Interviewer: The target is nitrogen regulatory protein P-II from Petrotoga: MGYKKIECFIRPEKFEEVIVGLEKVGIDGINIDKIYGYGSQKGEEKEVEDYKQKKEYEVKFKEKIKLEIVTDENKVEKIIETIKAHAQTGKVGDGKIYITPVEESIKIRTT

The starting nanobody is: QVQLVESGGGLVQAGDSLRLACAASGITRNLLVMGWFRQAPGKEREYIARIIPITDKAYYADSVKGRYTISRDNAKNTAYLQMNSLKPEDTANYYCAAGLSLLKGESESDYDYWGQGTQVTVSS

Structure prediction before any mutation:
């Protein structure tokens, strides 16, 4: 059985709902970090109609929460559906889920 | 291991304010929630408030809503409980707690680590 790494960047206000959903799925572990994204700036600039509001949006490091899950490939579909169900808002900036293969997973503790 | 150390307790008069601190040390990156409970003599521990460290979102028990504020200083790994308009019935041993799960956060069993407590006594 192969392992996959799932990475996504979710809105902070969706963090609790996503984590509760993932806990119910029974994930083995998750790495969580707060990051500041650059690039969603273009989408927000298009949504701003008032020039003053546009200037405020142009200062645009946006907080996101990074989730990183390494899991058995058999669980990947359930985890993806859980993240989508709880993290999406239907608006620009909901982000993407990145899935990469894991060649090996090695425990550091040998005993 | 996570260790939690409360401070800031003491004797105050009704109507006063008091600020409790809970310093967390050890491997704190996996803490999803920090909370405060209190236990009056002869009673069970009562949930007071919790904060989600990564978002700073706070939740409160109805018994203290509007009088207490929970906050956090990420750089110091410290949660604070600001208690205003204190009443004699707020007299209790106050415990800091931290947890690894967000499924619930209002029950003693929802938390994985506990401090030793700090006494708050409110005289009339």
């Amino acid at each position: 059985m192969g392992y996959k790494k799932i990475e996504c960047f979710i809105r902070p206000e969706k963090f609790e709902e996503v984590i509760v959903g993932l806990e119910k799925v029974g994930i083995d572990g998750i790495n969580i970090d707060k990051i500041y994204g650059y690039g969603s700036q273009k989408g927000e600039e298009k949504e701003v109609e008032d020039y003053k509001q546009k200037k405020e949006y142009e200062v645009k490091f946006k907080e996101k929460i990074k989730l990183e899950i390494v899991t058995d490939e058999n669980k990947v579909e359930k985890i993806i559906e859980t993240i989508k169900a709880h993290a999406q808002t239907g608006k620009v900036g909901d982000g993407k889920i990145y899935i990469t293969p894991v060649e090996e997973s090695i425990k550091i503790r040998t005993t | 291991q996570v260790q939690l150390v409360e401070s800031g307790g003491g004797l105050v008069q009704a109507g006063d304010s008091l600020r409790l601190a809970c310093a967390a040390s050890g491997i704190t990156r996996n803490l999803l929630v920090m909370g405060w409970f209190r236990q009056a003599p002869g009673k069970e521990r009562e949930y007071i408030a919790r904060i989600i460290p990564i978002t700073d979102k706070a939740y409160y028990a109805d018994s203290v809503k509007g009088r207490y504020t929970i906050s956090r200083d990420n750089a110091k790994n410290t949660a604070y409980l600001q208690m205003n308009s204190l009443k004699p019935e707020d007299t209790a041993n106050y415990y800091c707690a931290a947890g690894l799960s967000l499924l619930k956060g209002e029950s003693e069993s929802d938390y994985d680590y506990w401090g030793q407590g700090t006494q708050v006594t409110v005289s009339s």

Designer: Every structure and outcome here is a computed prediction, with no experimental check behind it.

Interviewer: The first round is Thr55→Asn in the binder's CDR2, numbering each chain sequentially. The threonine rests against target Phe15. Is this variant expected to bind worse?

Designer: Yes, far worse in the prediction, and no reliable bound arrangement emerges. Asparagine is more polar and lacks threonine's methyl group, so it may be a poor neighbour for the aromatic ring.

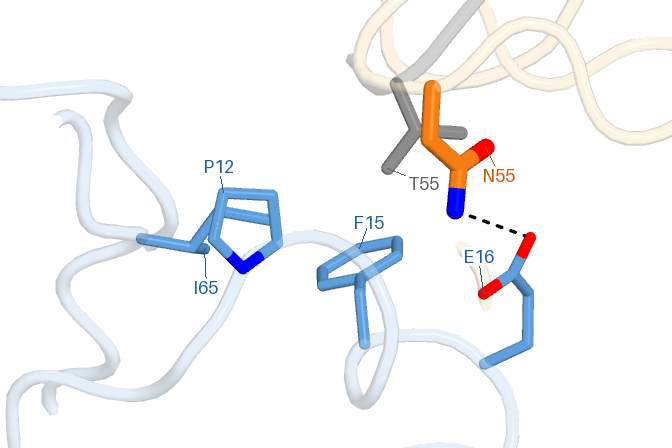
Thr55→Asn, with the old side chain gray, the new one orange, and target Pro12, Phe15, Glu16 and Ile65 blue. Throughout, dashed lines are the polar contacts of just the one model drawn; the discussion ignores those that don't recur across predictions.

Interviewer: Leu102→Phe changes a CDR3 residue that lies against target Phe15, Glu16 and Ile19, its backbone hydrogen-bonded to Glu23. Is predicted binding diminished?

Designer: Yes, greatly, and the nanobody's placement becomes uncertain. Phenylalanine is still hydrophobic, so the trouble may be fitting a large, flat ring where leucine sits.

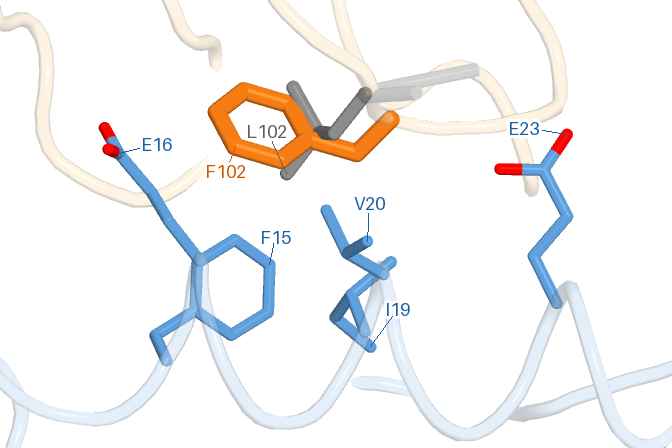
Leu102→Phe beside target Phe15, Glu16, Ile19, Val20 and Glu23.

Interviewer: Leu102→Arg replaces the same leucine beside target Phe15 and Ile19. Is it predicted to bind less well than the best design so far?

Designer: Yes, much less well, with no dependable contacts to describe. Target Glu16 and Glu23 offer opposite charges nearby, but these apparently cannot make up for losing leucine's nonpolar fit.

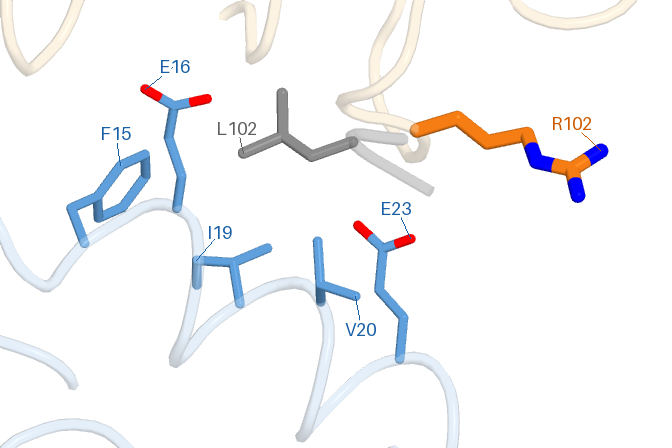
Leu102→Arg overlaid on the earlier pose, with target Phe15, Glu16, Ile19 and Glu23.

Interviewer: Next is Ile52→Gly + Leu103→Ser. In CDR2, Ile52 touches target Phe15 and Glu16. In CDR3, Leu103 touches target Glu23 and Lys24, with a backbone hydrogen bond to Glu23. Is modelled binding going to be worse?

Designer: Yes, far worse, and the complex is poorly defined. Both mutations remove hydrophobic bulk, a plausible cause, but this round alone cannot separate their effects.

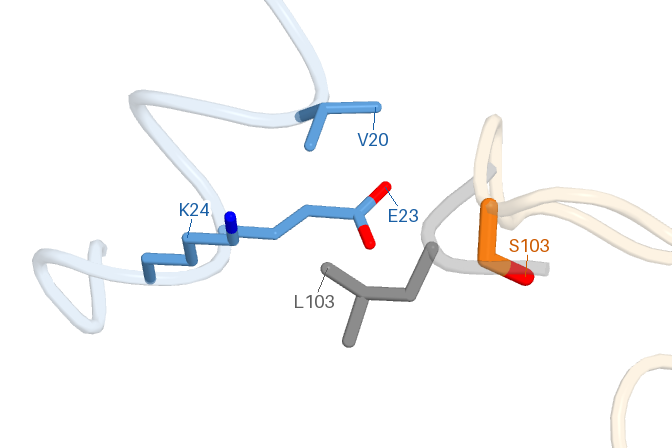
Leu103→Ser overlaid on the earlier pose, with target Val20, Glu23 and Lys24.

Interviewer: Lys57→His + Tyr59→Ser alters CDR2 near target Glu16. The lysine only grazes that glutamate, while the tyrosine leans on it and hydrogen-bonds to it. Is computed binding diminished?

Designer: Yes, sharply, leaving no trustworthy placement. Serine's hydroxyl cannot reach as far as tyrosine's, which probably breaks the bond, and losing lysine's positive charge may add to the cost.

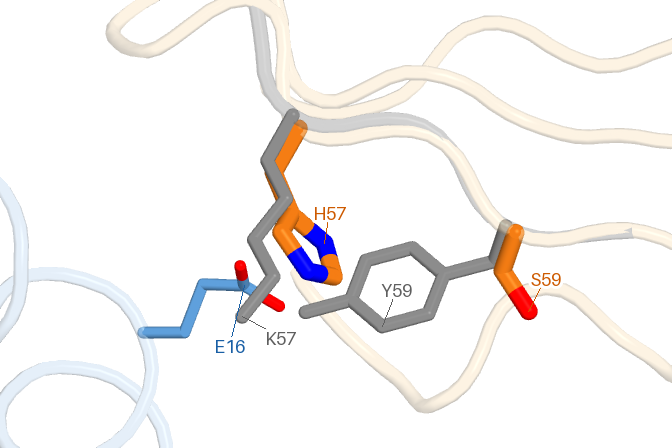
Lys57→His + Tyr59→Ser overlaid on the earlier pose, with target Glu16.

Interviewer: Now Ile54→Leu + Leu102→Gly. Binder Ile54 sits among target Phe15, Asp33, Lys34 and Ile65, with a backbone hydrogen bond to Lys34. Leu102 covers target Phe15, Glu16 and Ile19. Is this expected to bind less well than the best design so far?

Designer: Yes, much less well, with no convincing complex predicted. Glycine removes a whole side chain and loosens the loop, which seems the likelier cause, though the shifted branch at position 54 could also matter.

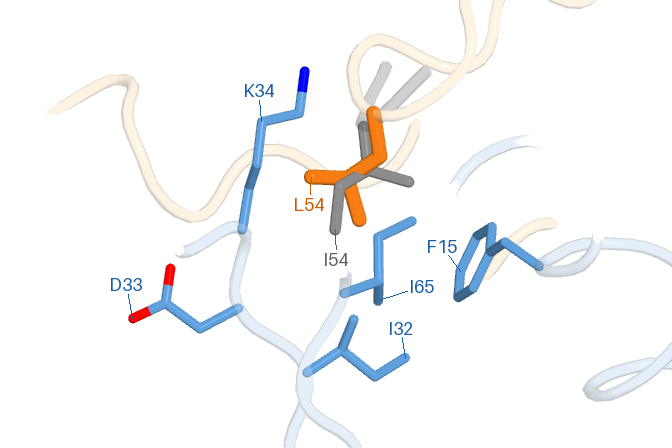
Ile54→Leu beside target Phe15, Ile32, Asp33, Lys34 and Ile65.

Interviewer: Take Leu32→Val + Tyr59→Lys. Binder Leu32, in CDR1, lightly brushes target Phe15, Ile19, Glu23 and Ile32, and Tyr59 bonds to target Glu16. Is this variant predicted to bind worse?

Designer: Yes, far worse, and where it sits is unclear. Lysine could in principle pair with the glutamate, but losing the ring, shortening the leucine, or both may outweigh that.

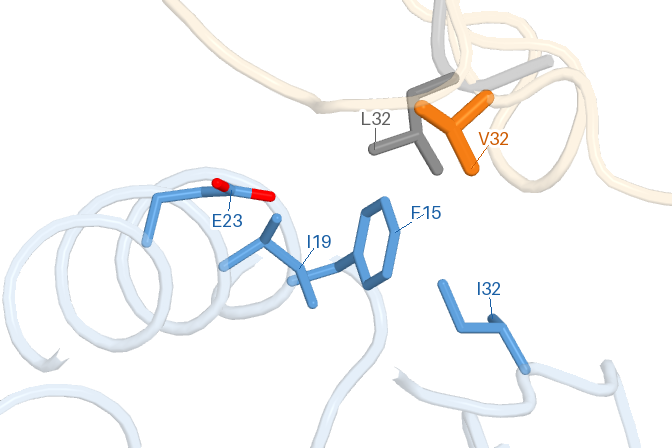
Leu32→Val beside target Phe15, Ile19, Glu23 and Ile32.

Interviewer: Ser101→Ala replaces a CDR3 serine that hydrogen-bonds to target Glu23. Is modelled binding diminished?

Designer: Yes, diminished. Alanine only grazes Glu23, and binder Leu103 loses its backbone bond to that glutamate and its contacts with Glu23 and Lys24. The serine's hydroxyl probably helps hold this stretch of loop against the target helix.

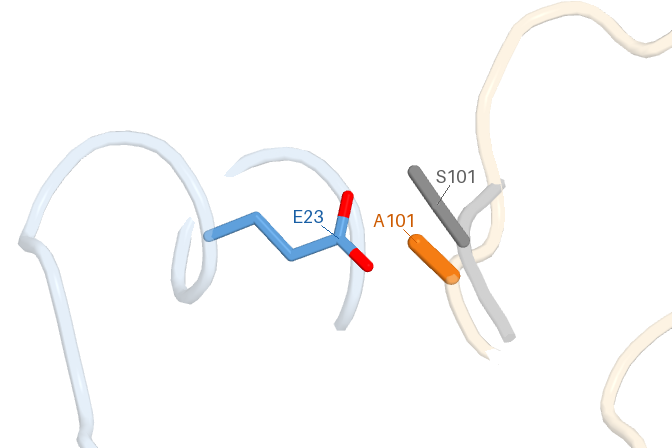
Ser101→Ala beside target Glu23.

Interviewer: Thr55→Arg + Leu103→Tyr changes the threonine on target Phe15 and the leucine on target Glu23 and Lys24. Is it computed to bind less well than the best design so far?

Designer: Yes, much less well, and no new contacts can be trusted. Both replacements are larger, so crowding is plausible, particularly with a charged arginine beside Phe15, but neither can be singled out.

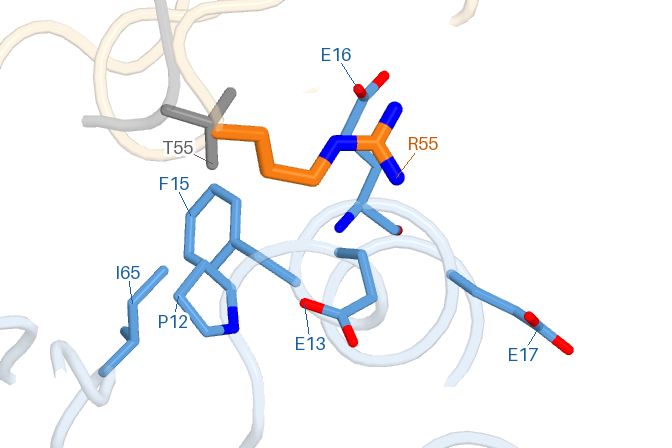
Thr55→Arg overlaid on the earlier pose, with target Pro12, Glu13, Phe15, Glu16 and Glu17.

Interviewer: Tyr59→His puts a different ring in place of the tyrosine bonded to target Glu16. Is it expected to bind worse?

Designer: Yes, worse in the prediction. Histidine keeps no consistent contact with the target. It can form hydrogen bonds, but is probably too short to reach the glutamate from here.

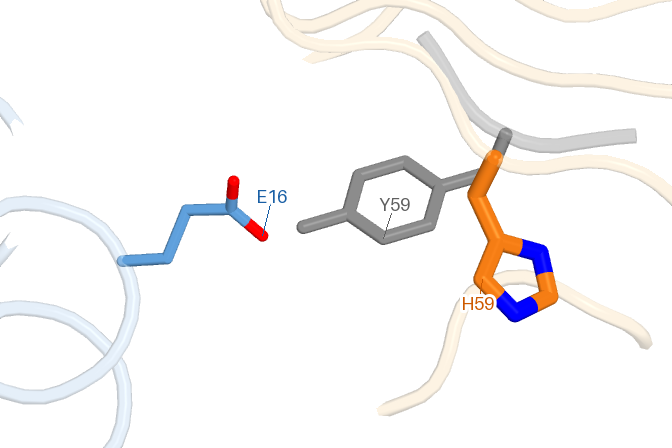
Tyr59→His with target Glu16.

Interviewer: Leu103→Ser now comes alone, replacing the leucine against target Glu23 and Lys24. Is predicted binding diminished?

Designer: No, it is about the same, and the starting sequence remains the best design so far. Serine just brushes Glu23, without the backbone bond, so leucine's contacts here seem dispensable. That points to Ile52→Gly as the main problem in the earlier pair.

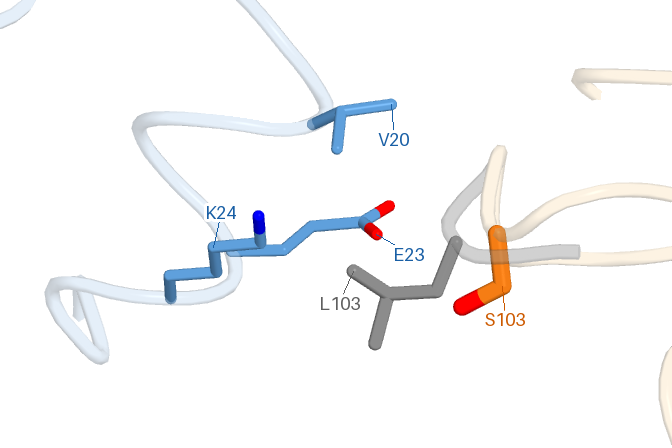
Leu103→Ser with target Val20, Glu23 and Lys24.

Interviewer: Ser101→Lys puts a positive charge where serine hydrogen-bonds to target Glu23. Is it modelled as binding less well than the best design so far?

Designer: Yes, less well. Lysine lies against Glu23 without making the hydrogen bond, and binder Leu103 again loses its contacts. As with alanine, the likely cost is losing a small, well-placed hydroxyl, which opposite charge does not replace.

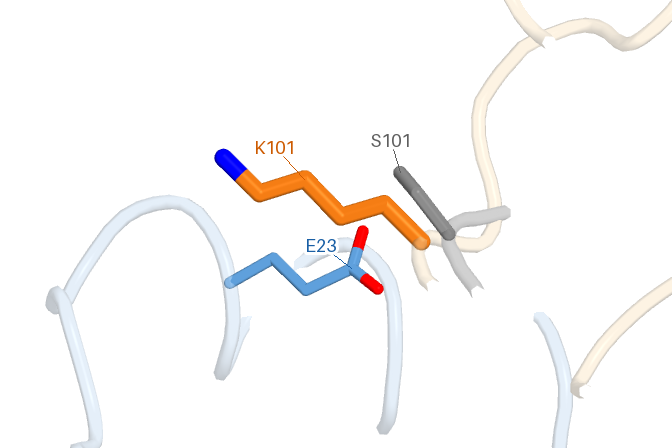
Ser101→Lys beside target Glu23.

Interviewer: Leu102→Ala shortens the side chain lying on target Phe15, Glu16 and Ile19. Is this variant predicted to bind worse?

Designer: Yes, far worse, with no settled position on the target. A methyl group probably leaves that patch uncovered. Together with phenylalanine and arginine, this suggests the site needs leucine's size and shape as well as its hydrophobicity.

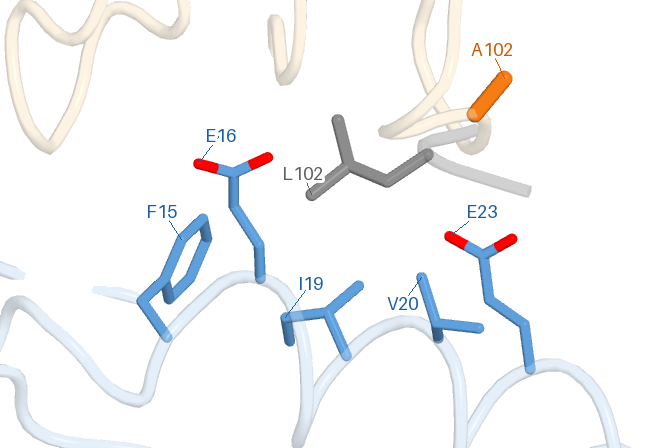
Leu102→Ala overlaid on the earlier pose, with target Phe15, Glu16, Ile19 and Glu23.

Interviewer: Thr55→Ala trims the threonine resting on target Phe15. Is computed binding diminished?

Designer: Yes, severely, and the docking is unreliable. Since nonpolar alanine fares badly too, polarity alone cannot explain the asparagine result. Threonine's compact, branched shape, perhaps with its hydroxyl, seems to be what fits.

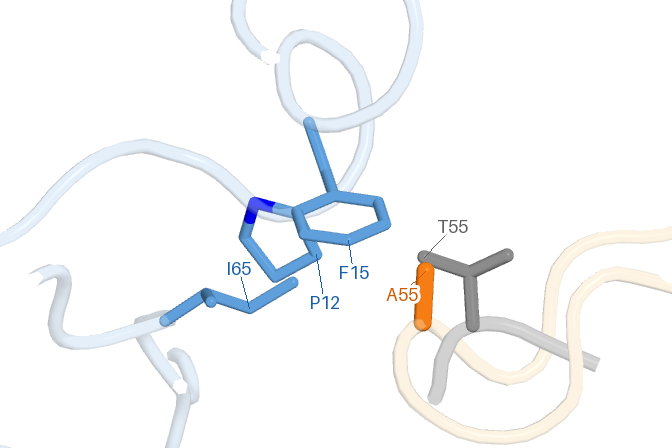
Thr55→Ala with target Pro12, Phe15 and Ile65.

Interviewer: Next is Leu103→Ile + Glu108→Pro, both in CDR3. The leucine touches target Glu23 and Lys24, while the glutamate has no lasting target contact. Is this expected to bind less well than the best design so far?

Designer: No, it is predicted to bind better, and both mutations are carried forward. Isoleucine rests on target Val20 and Glu23, while proline stays off the target. The nonpolar contact with Val20 may help, or proline may stiffen the loop and remove a charge unsuited to an acidic site. The credit cannot be divided.

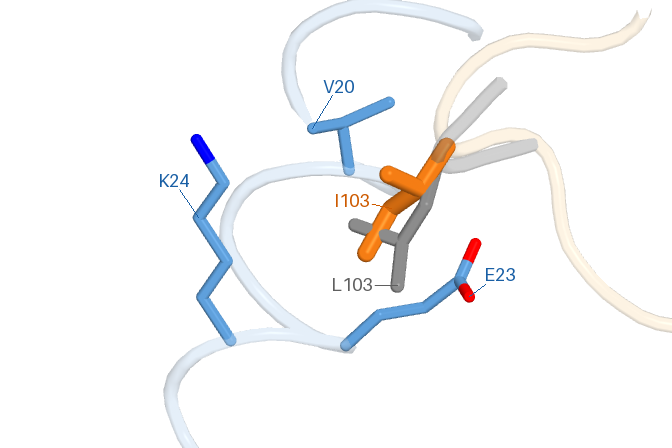
Leu103→Ile beside target Val20, Glu23 and Lys24.

Interviewer: On that design, Gly105→Thr changes a CDR3 glycine with no regular target contact. Is it expected to bind worse?

Designer: No, better in the prediction, so it becomes the best design so far. Threonine makes no regular contact either, and binder Leu102 loses its contact with target Phe15, so the contacts do not explain the gain. Replacing a flexible glycine might steady the loop.

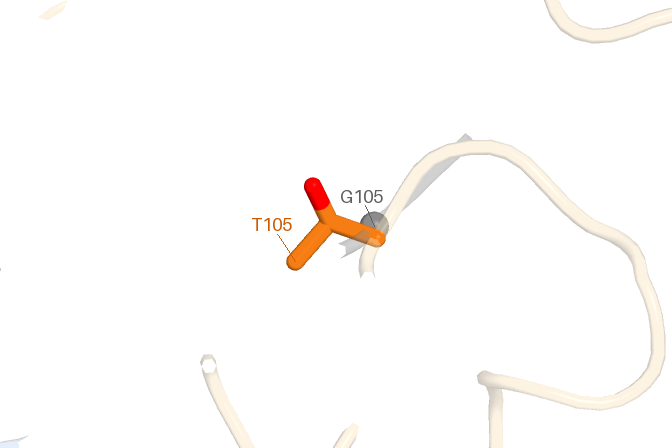
Gly105→Thr, with no target residue close enough to be drawn.

Interviewer: Ile52→Lys replaces the isoleucine against target Phe15 and Glu16. Is modelled binding diminished?

Designer: Yes, greatly, and no credible arrangement remains. Despite the nearby glutamate, a flexible, charged side chain is probably a poor substitute for a branched hydrocarbon on the Phe15 ring.

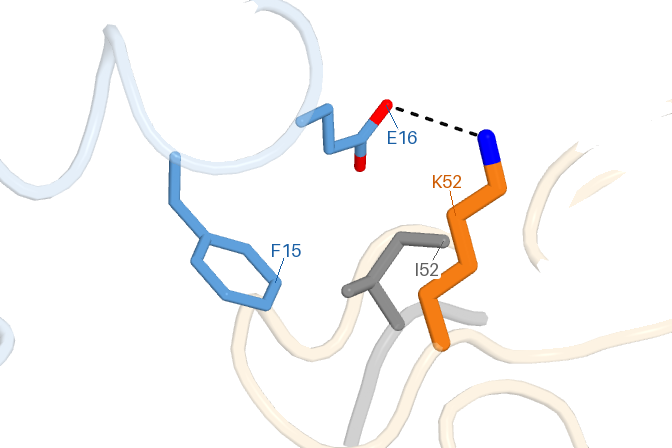
Ile52→Lys beside target Phe15 and Glu16.

Interviewer: Ile52→Asn + Tyr59→His changes that same isoleucine on target Phe15 and the tyrosine bonded to target Glu16. Is it predicted to bind less well than the best design so far?

Designer: Yes, much less well, and its contacts are too uncertain to read. Histidine alone costs less on the starting design, so the polar asparagine probably adds damage, in keeping with the other replacements of Ile52.

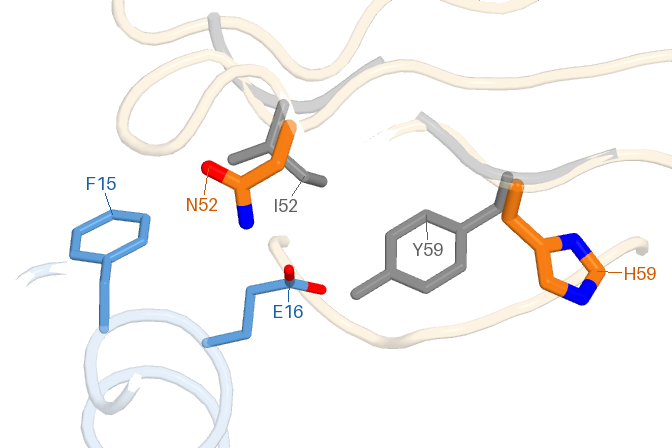
Ile52→Asn + Tyr59→His overlaid on the earlier pose, with target Phe15 and Glu16.

Interviewer: Which design is best overall?

Designer: The one carrying Leu103→Ile + Gly105→Thr + Glu108→Pro: QVQLVESGGGLVQAGDSLRLACAASGITRNLLVMGWFRQAPGKEREYIARIIPITDKAYYADSVKGRYTISRDNAKNTAYLQMNSLKPEDTANYYCAAGLSLIKTESPSDYDYWGQGTQVTVSS

It is predicted to bind far better than the start, though the modelled interface is only moderately certain.

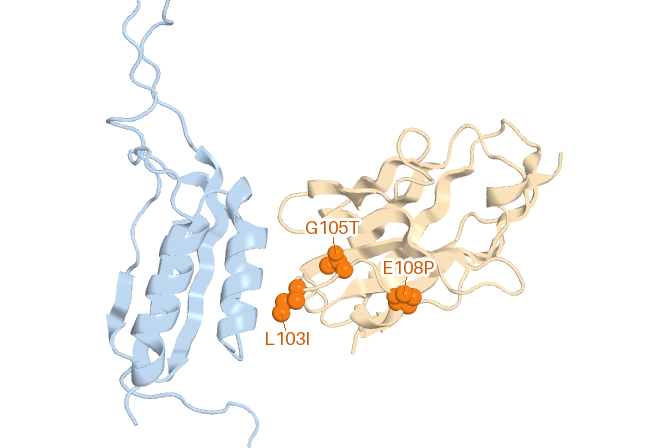
The whole final complex, with the target pale blue, the binder pale orange, and side chains that differ from the start as orange spheres.

Interviewer: What does this target want from a binder?

Designer: The predictions favor compact, branched side chains around target Phe15, supplied by binder Ile52, Ile54 and Thr55. Ile54 also reaches the target strand and makes a backbone bond to Lys34, though it is never varied alone. Along the target helix, they favor leucine at binder position 102, against target Glu16 and Ile19, and two hydroxyls: binder Tyr59 for target Glu16, and binder Ser101 for target Glu23.

The room for change lies further along CDR3. Position 103 tolerates serine, and the final isoleucine there touches only target Glu23, while Thr105 and Pro108 may act through loop shape. The predictions argue against shrinking or enlarging Leu102, replacing Ile52 or Thr55, shortening Tyr59, or trading a close-fitting residue for lysine or arginine just because a target glutamate is nearby.